# Editing a minibinder against UPF0235 protein Pla110_34270

The target is UPF0235 protein Pla110_34270, from Planctomycetaceae.

Target sequence: MLLPTISDHPDGLILPLKVSPKAKRNGVTGIHDDQLKISVTAVPEKGKANLAVLKLLAKELSIARSQLEILRGDTSPQKQVLLRNISRDELESQLTSLLQE

Starting binder: GMSRAELEAMLRFLDRLMRIVFRLMESGSPRDRRIFRRLRRIHKRLMDRHNELEEAAEEAEAQQ

Backbone model:
Amino acid sequence: MLLPTISDHPDGLILPLKVSPKAKRNGVTGIHDDQLKISVTAVPEKGKANLAVLKLLAKELSIARSQLEILRGDTSPQKQVLLRNISRDELESQLTSLLQE
Amino acid sequence: GMSRAELEAMLRFLDRLMRIVFRLMESGSPRDRRIFRRLRRIHKRLMDRHNELEEAAEEAEAQQ
Repeated sequence: MLLPTISDHPDGLILPLKVSPKAKRNGVTGIHDDQLKISVTAVPEKGKANLAVLKLLAKELSIARSQLEILRGDTSPQKQVLLRNISRDELESQLTSLLQE
Repeated sequence: GMSRAELEAMLRFLDRLMRIVFRLMESGSPRDRRIFRRLRRIHKRLMDRHNELEEAAEEAEAQQ
């Protein structure tokens, strides 16, 4: 199974994202350049897309919102999200389940 | 429904079960894969509820 490239961080794991704002629906759409592709309906202004990204990830990965933080790419479609309090095995199992759908 | 504390306890329990079943899945059993997917579905429902309660609590504090 091809997964996005997960990196280590002192406070957790880093998940690279490619985000498409103003989409028809929220969802995980696949993998692009080792990044998890996601779509959000929110517009890309005033942090609305970023909030939508974090809410979608929490829902799809089945984790708490407080476990998530955008580390890089606040204004870019290419973002790095920190995930706290999750092991690499757990994250990979969630991603595998999510991408098989 | 469940209180926030009850949800957190159930989520911790489900996390442990899913970890065990996931390790068993690597042996390839179709039954273990079905069990994992069912546990994952339940976990998602409980976590969604937990996140809703957290969001509502944050909104109530902001309006004080």

Every structure here is a prediction, and every outcome is drawn from those predictions rather than from measurement.

## Facing the target's Ser62 and Glu90

The first round changes His43 to Thr in the binder's second helix, and the design ranks far worse. The histidine rests against the target's Ser62, in a loop, and hydrogen bonds to it. With threonine, the binder cannot be placed reliably, perhaps because this short, branched side chain does not reach the loop. The starting design remains the baseline.

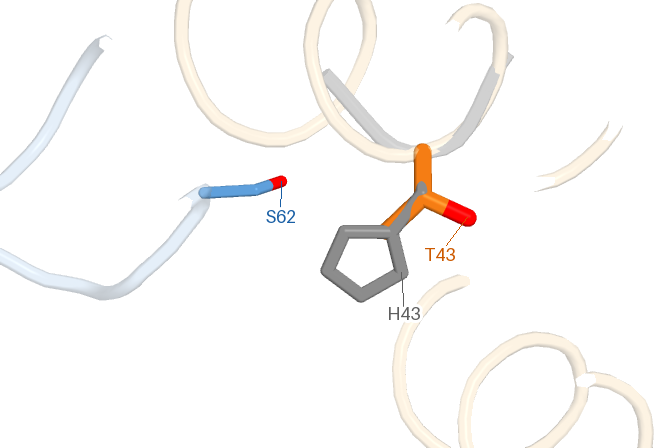
His43 to Thr beside the target's Ser62, overlaid on the earlier pose, with the old side chain gray, the new one orange and target residues blue. These views use one predicted model apiece and draw its polar contacts as dashes; some don't hold up in repeat predictions, and the text doesn't count them.

Ala56 to Glu, farther along the same helix, leaves the ranking about the same. Neither residue makes a lasting contact with the target, so the added charge presumably has little to act on. The baseline keeps its alanine.

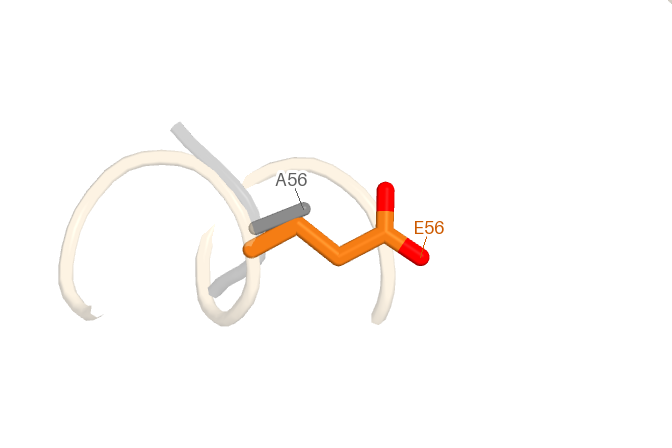
Ala56 to Glu, with no target residue near enough to draw.

With Arg19 to Gln in the first helix, the modelled interaction gets stronger. Arginine lies against the target's Glu90 and forms a salt bridge with it, whereas glutamine keeps the packing without the charge pair. Exposed salt bridges can be worth little, since water competes for both partners, but the contacts alone do not explain the gain. Gln19 joins the baseline.

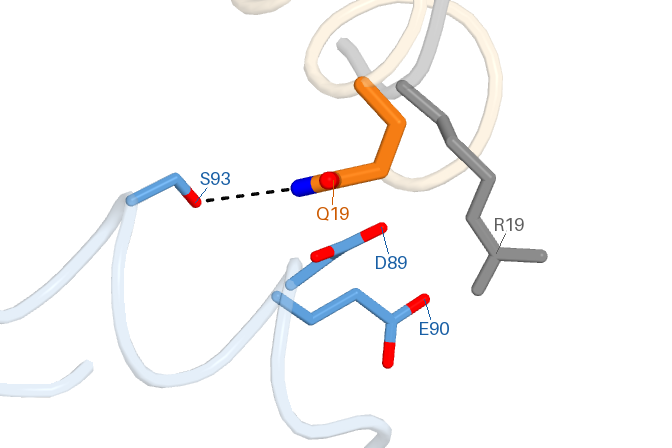
Arg19 to Gln near the target's Asp89, Glu90 and Ser93.

Next, His43 to Met and Met47 to Gln together give a design that is expected to be a much weaker binder. These positions sit a turn apart on the second helix, with His43 bonding to the target's Ser62 and Met47 lying across its Ser62, Ile63 and Ala64. The pair removes a hydrogen-bonding ring and makes a hydrophobic side chain polar, and no dependable complex emerges. Either edit could be responsible, and neither is kept.

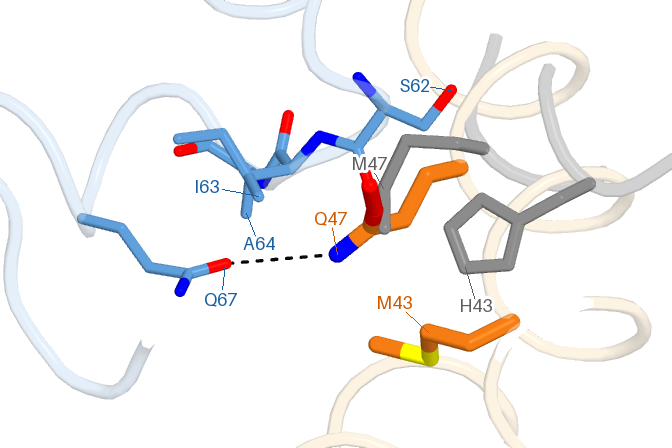
His43 to Met and Met47 to Gln near the target's Ser62, Ile63, Ala64 and Gln67.

## Around the target's Ala64 and Lys55

Changing His50 to Tyr in the second helix leaves the modelled interaction essentially unchanged. Histidine only grazes the target's Ala64, while the larger tyrosine ring settles against it. An aromatic face suits alanine's methyl group, but the closer fit brings no clear gain in this round, and His50 stays.

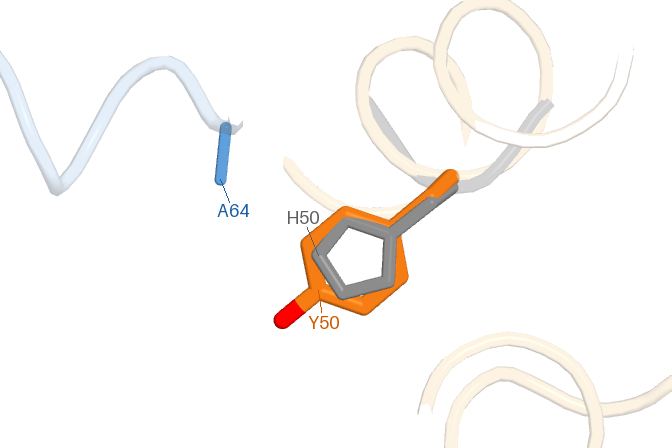
His50 to Tyr beside the target's Ala64.

One position along, Asn51 to Trp ranks far worse. The asparagine hydrogen bonds to the backbone of the target's Ile63 and Arg65, a job well suited to a small amide that can both donate and accept. Tryptophan cannot reproduce that pattern and is probably too bulky so close to the backbone. The binder's position becomes uncertain, and the edit is dropped.

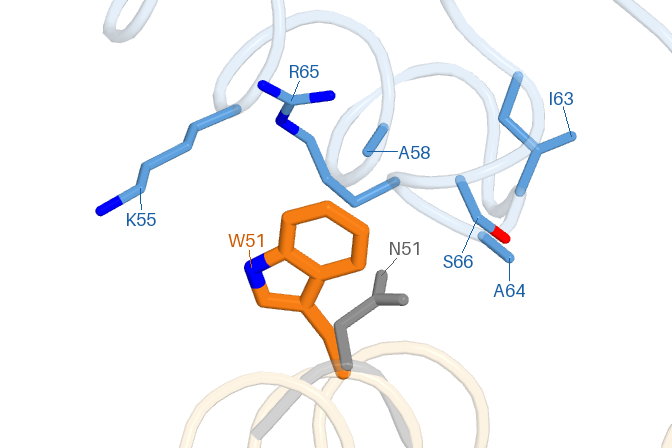
Asn51 to Trp, overlaid on the earlier pose, near the target's Ile63, Ala64 and Arg65.

When Glu55 becomes Gln, a turn farther on, the modelled interaction gets much weaker. The binder's glutamate forms a salt bridge with the target's Lys55, and without it the prediction settles on no trustworthy arrangement. Glutamine has nearly the same shape, so the missing charge is the likely cause. Unlike the salt bridge at binder position 19, this one appears to matter, and Glu55 is retained.

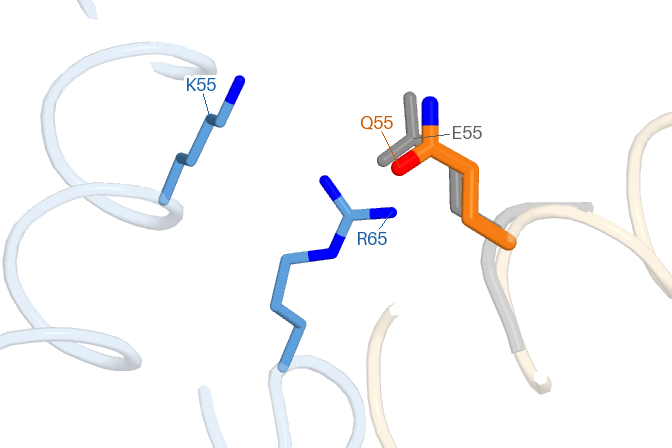
Glu55 to Gln near the target's Lys55 and Arg65.

## Along the target helix bearing Glu90 and Ser93

Phe22 to Arg, in the binder's first helix, ranks worse. The ring's contact with the target's Ser93 gives way to a salt bridge with its Glu90, and the binder shifts. Binder Gln19 leaves target Glu90, binder Arg23 loses a salt bridge to target Asp89, and binder Arg40 trades a hydrogen bond to the target's Glu60 backbone for one to its Ser93. New contacts from binder Glu55 and Glu58 to target Lys55 and Arg65, respectively, apparently do not compensate. The baseline keeps Phe22.

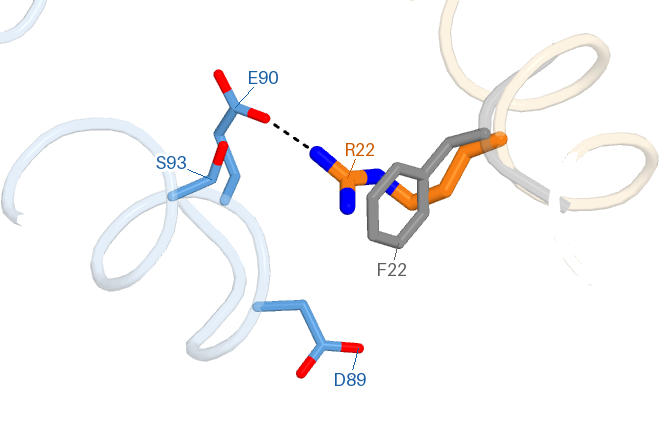
Phe22 to Arg near the target's Asp89, Glu90 and Ser93, with the old binder overlaid on the new pose.

The following round combines Phe36 to Tyr with Glu54 to His, and the design is expected to be a far weaker binder. Both lie on the second helix, where Phe36 leans on the target's Ser93 and Glu54 just brushes its Ser66. The variant has no reliable placement. The added hydroxyl might crowd the interface, or the lost negative charge might matter, but this round cannot separate them. Both edits are discarded.

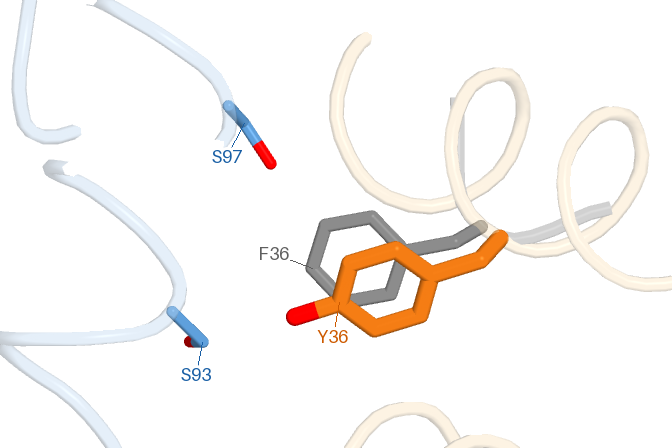
Phe36 to Tyr, overlaid on the earlier pose, near the target's Ser93 and Ser97.

Back on the first helix, Gln19 to Phe with Phe22 to His makes the modelled interaction much weaker. In the baseline these residues meet the target's Glu90 and Ser93, respectively, and after the edits the docking is unresolved. A hydrophobic ring may be a poor neighbor for a carboxylate, and histidine is smaller and more polar than the ring it replaces. The loss cannot be assigned to either one, and the baseline stands.

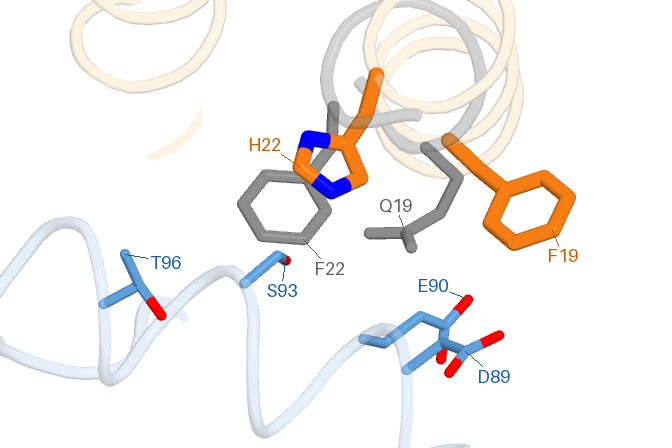
Gln19 to Phe and Phe22 to His, overlaid on the earlier pose, near the target's Asp89, Glu90, Ser93 and Thr96.

Gln19 to Asn together with His50 to Asn ranks much worse. Gln19 had rested on the target's Glu90, and His50 had lightly touched its Ala64. Both replacements are small amides that may fall short of those partners, though with no credible complex and no test of either edit alone, this is only a guess. Neither is carried forward.

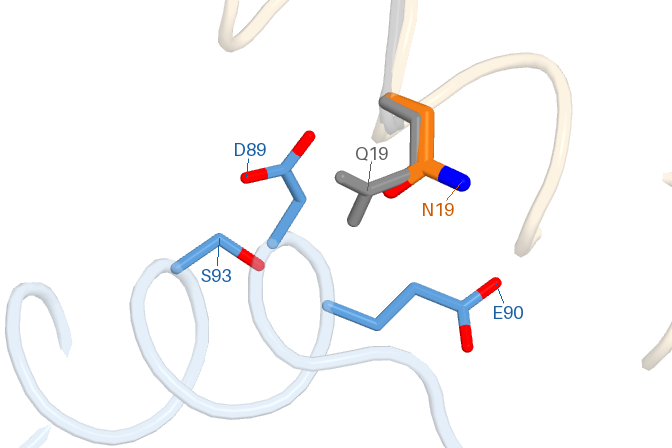
Gln19 to Asn, overlaid on the earlier pose, near the target's Asp89, Glu90 and Ser93.

## Binder positions 15, 30 and 50

After Asp15 to Ala in the first helix, the design is expected to be a stronger binder. Neither side chain holds a contact with the target, although elsewhere the binder's Glu54 gains a hydrogen bond to the target's Ser66. Alanine favors a helix more than aspartate does, so the benefit may come indirectly from a steadier fold. Ala15 enters the baseline.

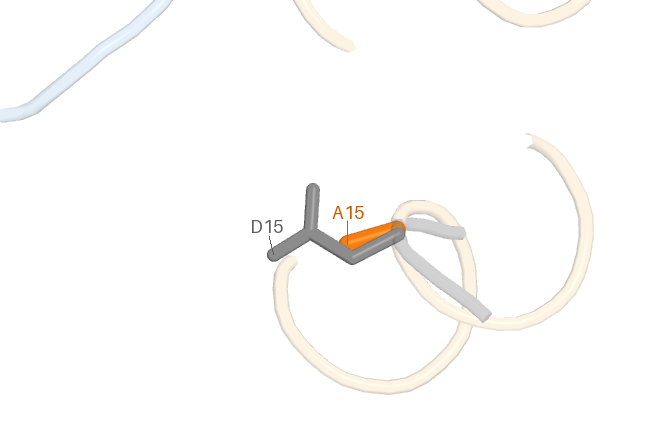
Asp15 to Ala, with no target residue close enough to show.

Pro30 to Ala and His50 to Tyr, made together, rank better. Position 30, near the start of the second helix, stays clear of the target before and after. Tyr50 again turns a glancing touch on the target's Ala64 into proper packing, while the bond from binder Glu54 to target Ser66 disappears. Tyrosine alone made no difference earlier, which hints at a role for Ala30, but the baseline has since changed and Ala30 is never tested alone. The gain belongs to the pair, and both are carried forward.

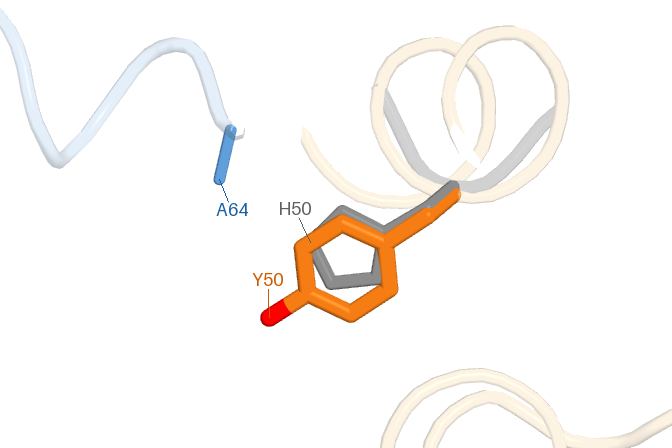
His50 to Tyr against the target's Ala64.

## From the target's Ser62 loop to its C-terminal helix

Arg40 to Lys, in the second helix, makes the modelled interaction far weaker. Arginine hydrogen bonds to the target's Glu60 backbone and to its Gln94, lies against its Ser97, and forms a salt bridge with its Glu101. Lysine keeps the charge, yet the binder no longer docks convincingly. Arginine's broad, flat tip, which can bond in several directions at once, seems to supply something charge alone cannot. Arg40 stays.

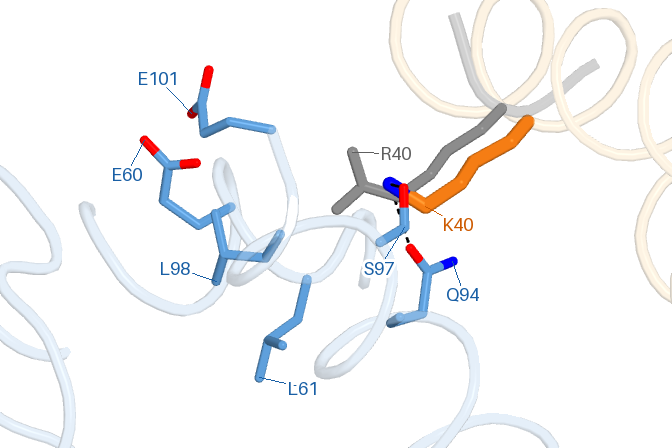
Arg40 to Lys among the target's Glu60, Gln94, Ser97 and Glu101.

The design with Gln19 to Glu is expected to be a much weaker binder. Glutamine's packing against the target's Glu90 is replaced by a hydrogen bond to its Ser87, and the new negative charge lies close to its Asp89. Repulsion from this acidic patch probably outweighs the new bond. Gln19 is retained.

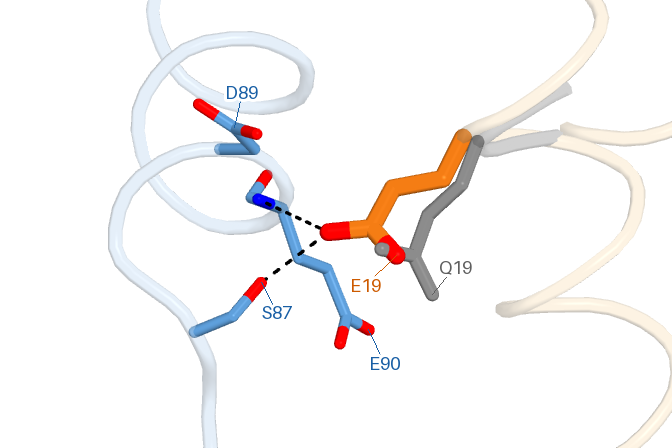
Gln19 to Glu near the target's Ser87, Asp89 and Glu90.

A turn away, Phe22 to Ser ranks far worse. Serine loses the ring's contact with the target's Ser93, and the binder moves. Its Phe36 also leaves that serine, and its Arg40 lets go of the target's Glu60 backbone and Ser97, while its Lys44 gains a hydrogen bond to the target's Lys59 backbone. Since arginine at position 22 also displaced the binder, the ring probably helps set how the helices sit. Phe22 remains in the baseline.

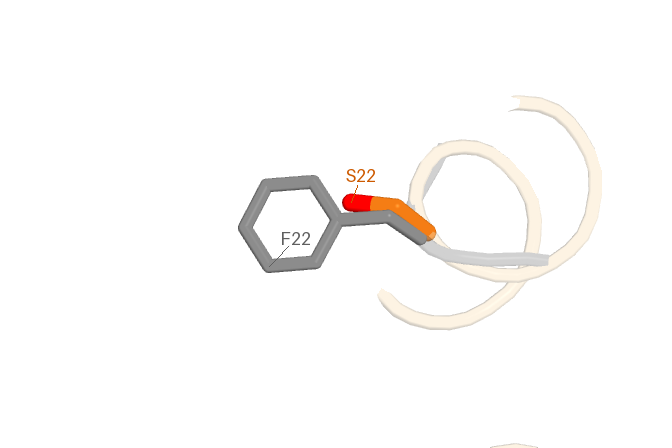
Phe22 to Ser, with the old binder overlaid on the new pose and no target residue near enough to draw.

With Arg40 to Phe, the modelled interaction gets weaker, and the edit is not adopted. The ring nestles against the target's Leu61, Ser62, Gln94 and Ser97, and the binder's Phe36 also comes to touch that Ser97, but arginine's hydrogen bonds and salt bridge are gone. The loss is smaller than with lysine, suggesting that a broad, flat group fills this site usefully and serves best when it also makes polar bonds.

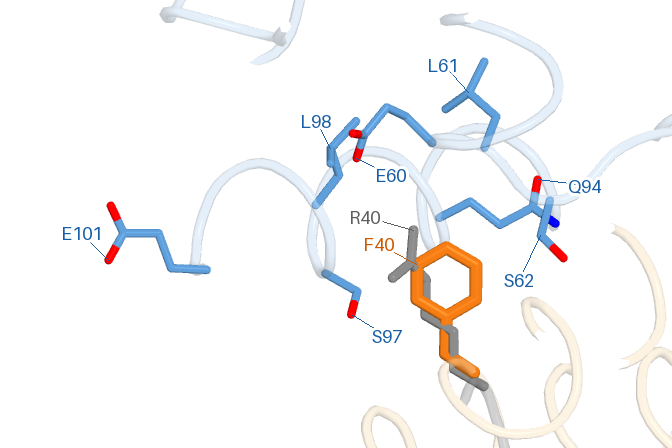
Arg40 to Phe among the target's Leu61, Ser62, Gln94 and Ser97.

His43 to Thr, now made on the updated baseline, again ranks far worse. This time a pose is available to inspect: threonine loses histidine's hydrogen bond and packing with the target's Ser62, and the binder slides. Its Phe36 leaves the target's Ser93, and its Arg40 loses the bonds to the target's Glu60 backbone and Gln94. Binder Leu11 and Phe22 instead meet target Ala64 and Glu90, respectively. His43, which is kept, seems to hold the surrounding contacts in register.

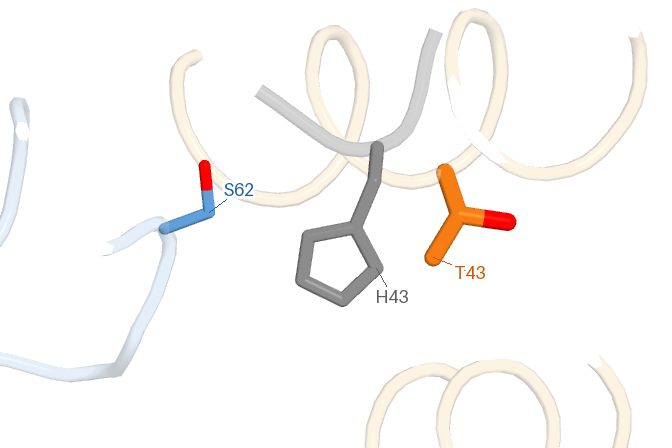
His43 to Thr beside the target's Ser62.

## What this target wants from a binder

The best design carries Asp15 to Ala, Arg19 to Gln, Pro30 to Ala and His50 to Tyr. It ranks far better than the starting design, and its interface is predicted with confidence.

Final binder: GMSRAELEAMLRFLARLMQIVFRLMESGSARDRRIFRRLRRIHKRLMDRYNELEEAAEEAEAQQ

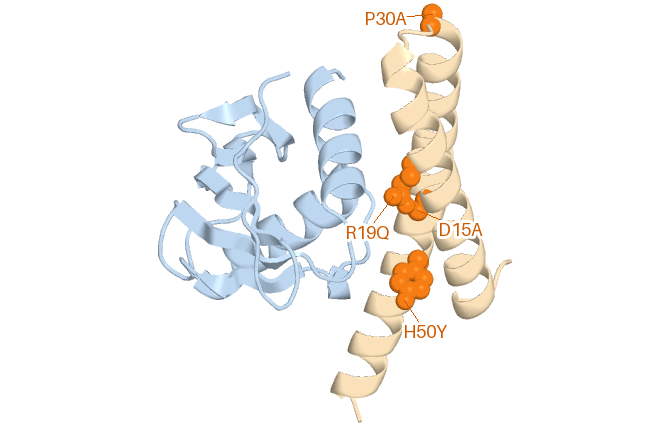
The whole final complex, with the target pale blue, the binder pale orange and the side chains that differ from the start as orange spheres.

The predictions favor a second helix that supplies most of the interface. It needs Arg40 to link the target's Glu60 backbone with its Gln94, Ser97 and Glu101, His43 to reach the target's Ser62, and the small amide of Asn51 to bond to the backbone of the target's Ile63 and Arg65. Hydrophobic Met47 and aromatic Tyr50 cover the same loop, though neither is shown to help on its own. Acidic side chains complement the target's lysines, with Glu55 facing Lys55 and the untested Asp48 facing Lys59.

Against the target's C-terminal helix, the predictions favor Phe22 on Ser93, accompanied by Phe36, which was changed only in a pair. Beside the target's Asp89 and Glu90, neutral glutamine does best at binder position 19. Away from the interface, alanine at position 15 helps, possibly by steadying the helix.

The predictions argue against negative charge at binder position 19, serine or arginine at 22, lysine or phenylalanine at 40, threonine at 43, a bulky ring at 51 and loss of the charge at 55. Even a conservative edit can be costly here when it removes the shape or charge that a contact depends on.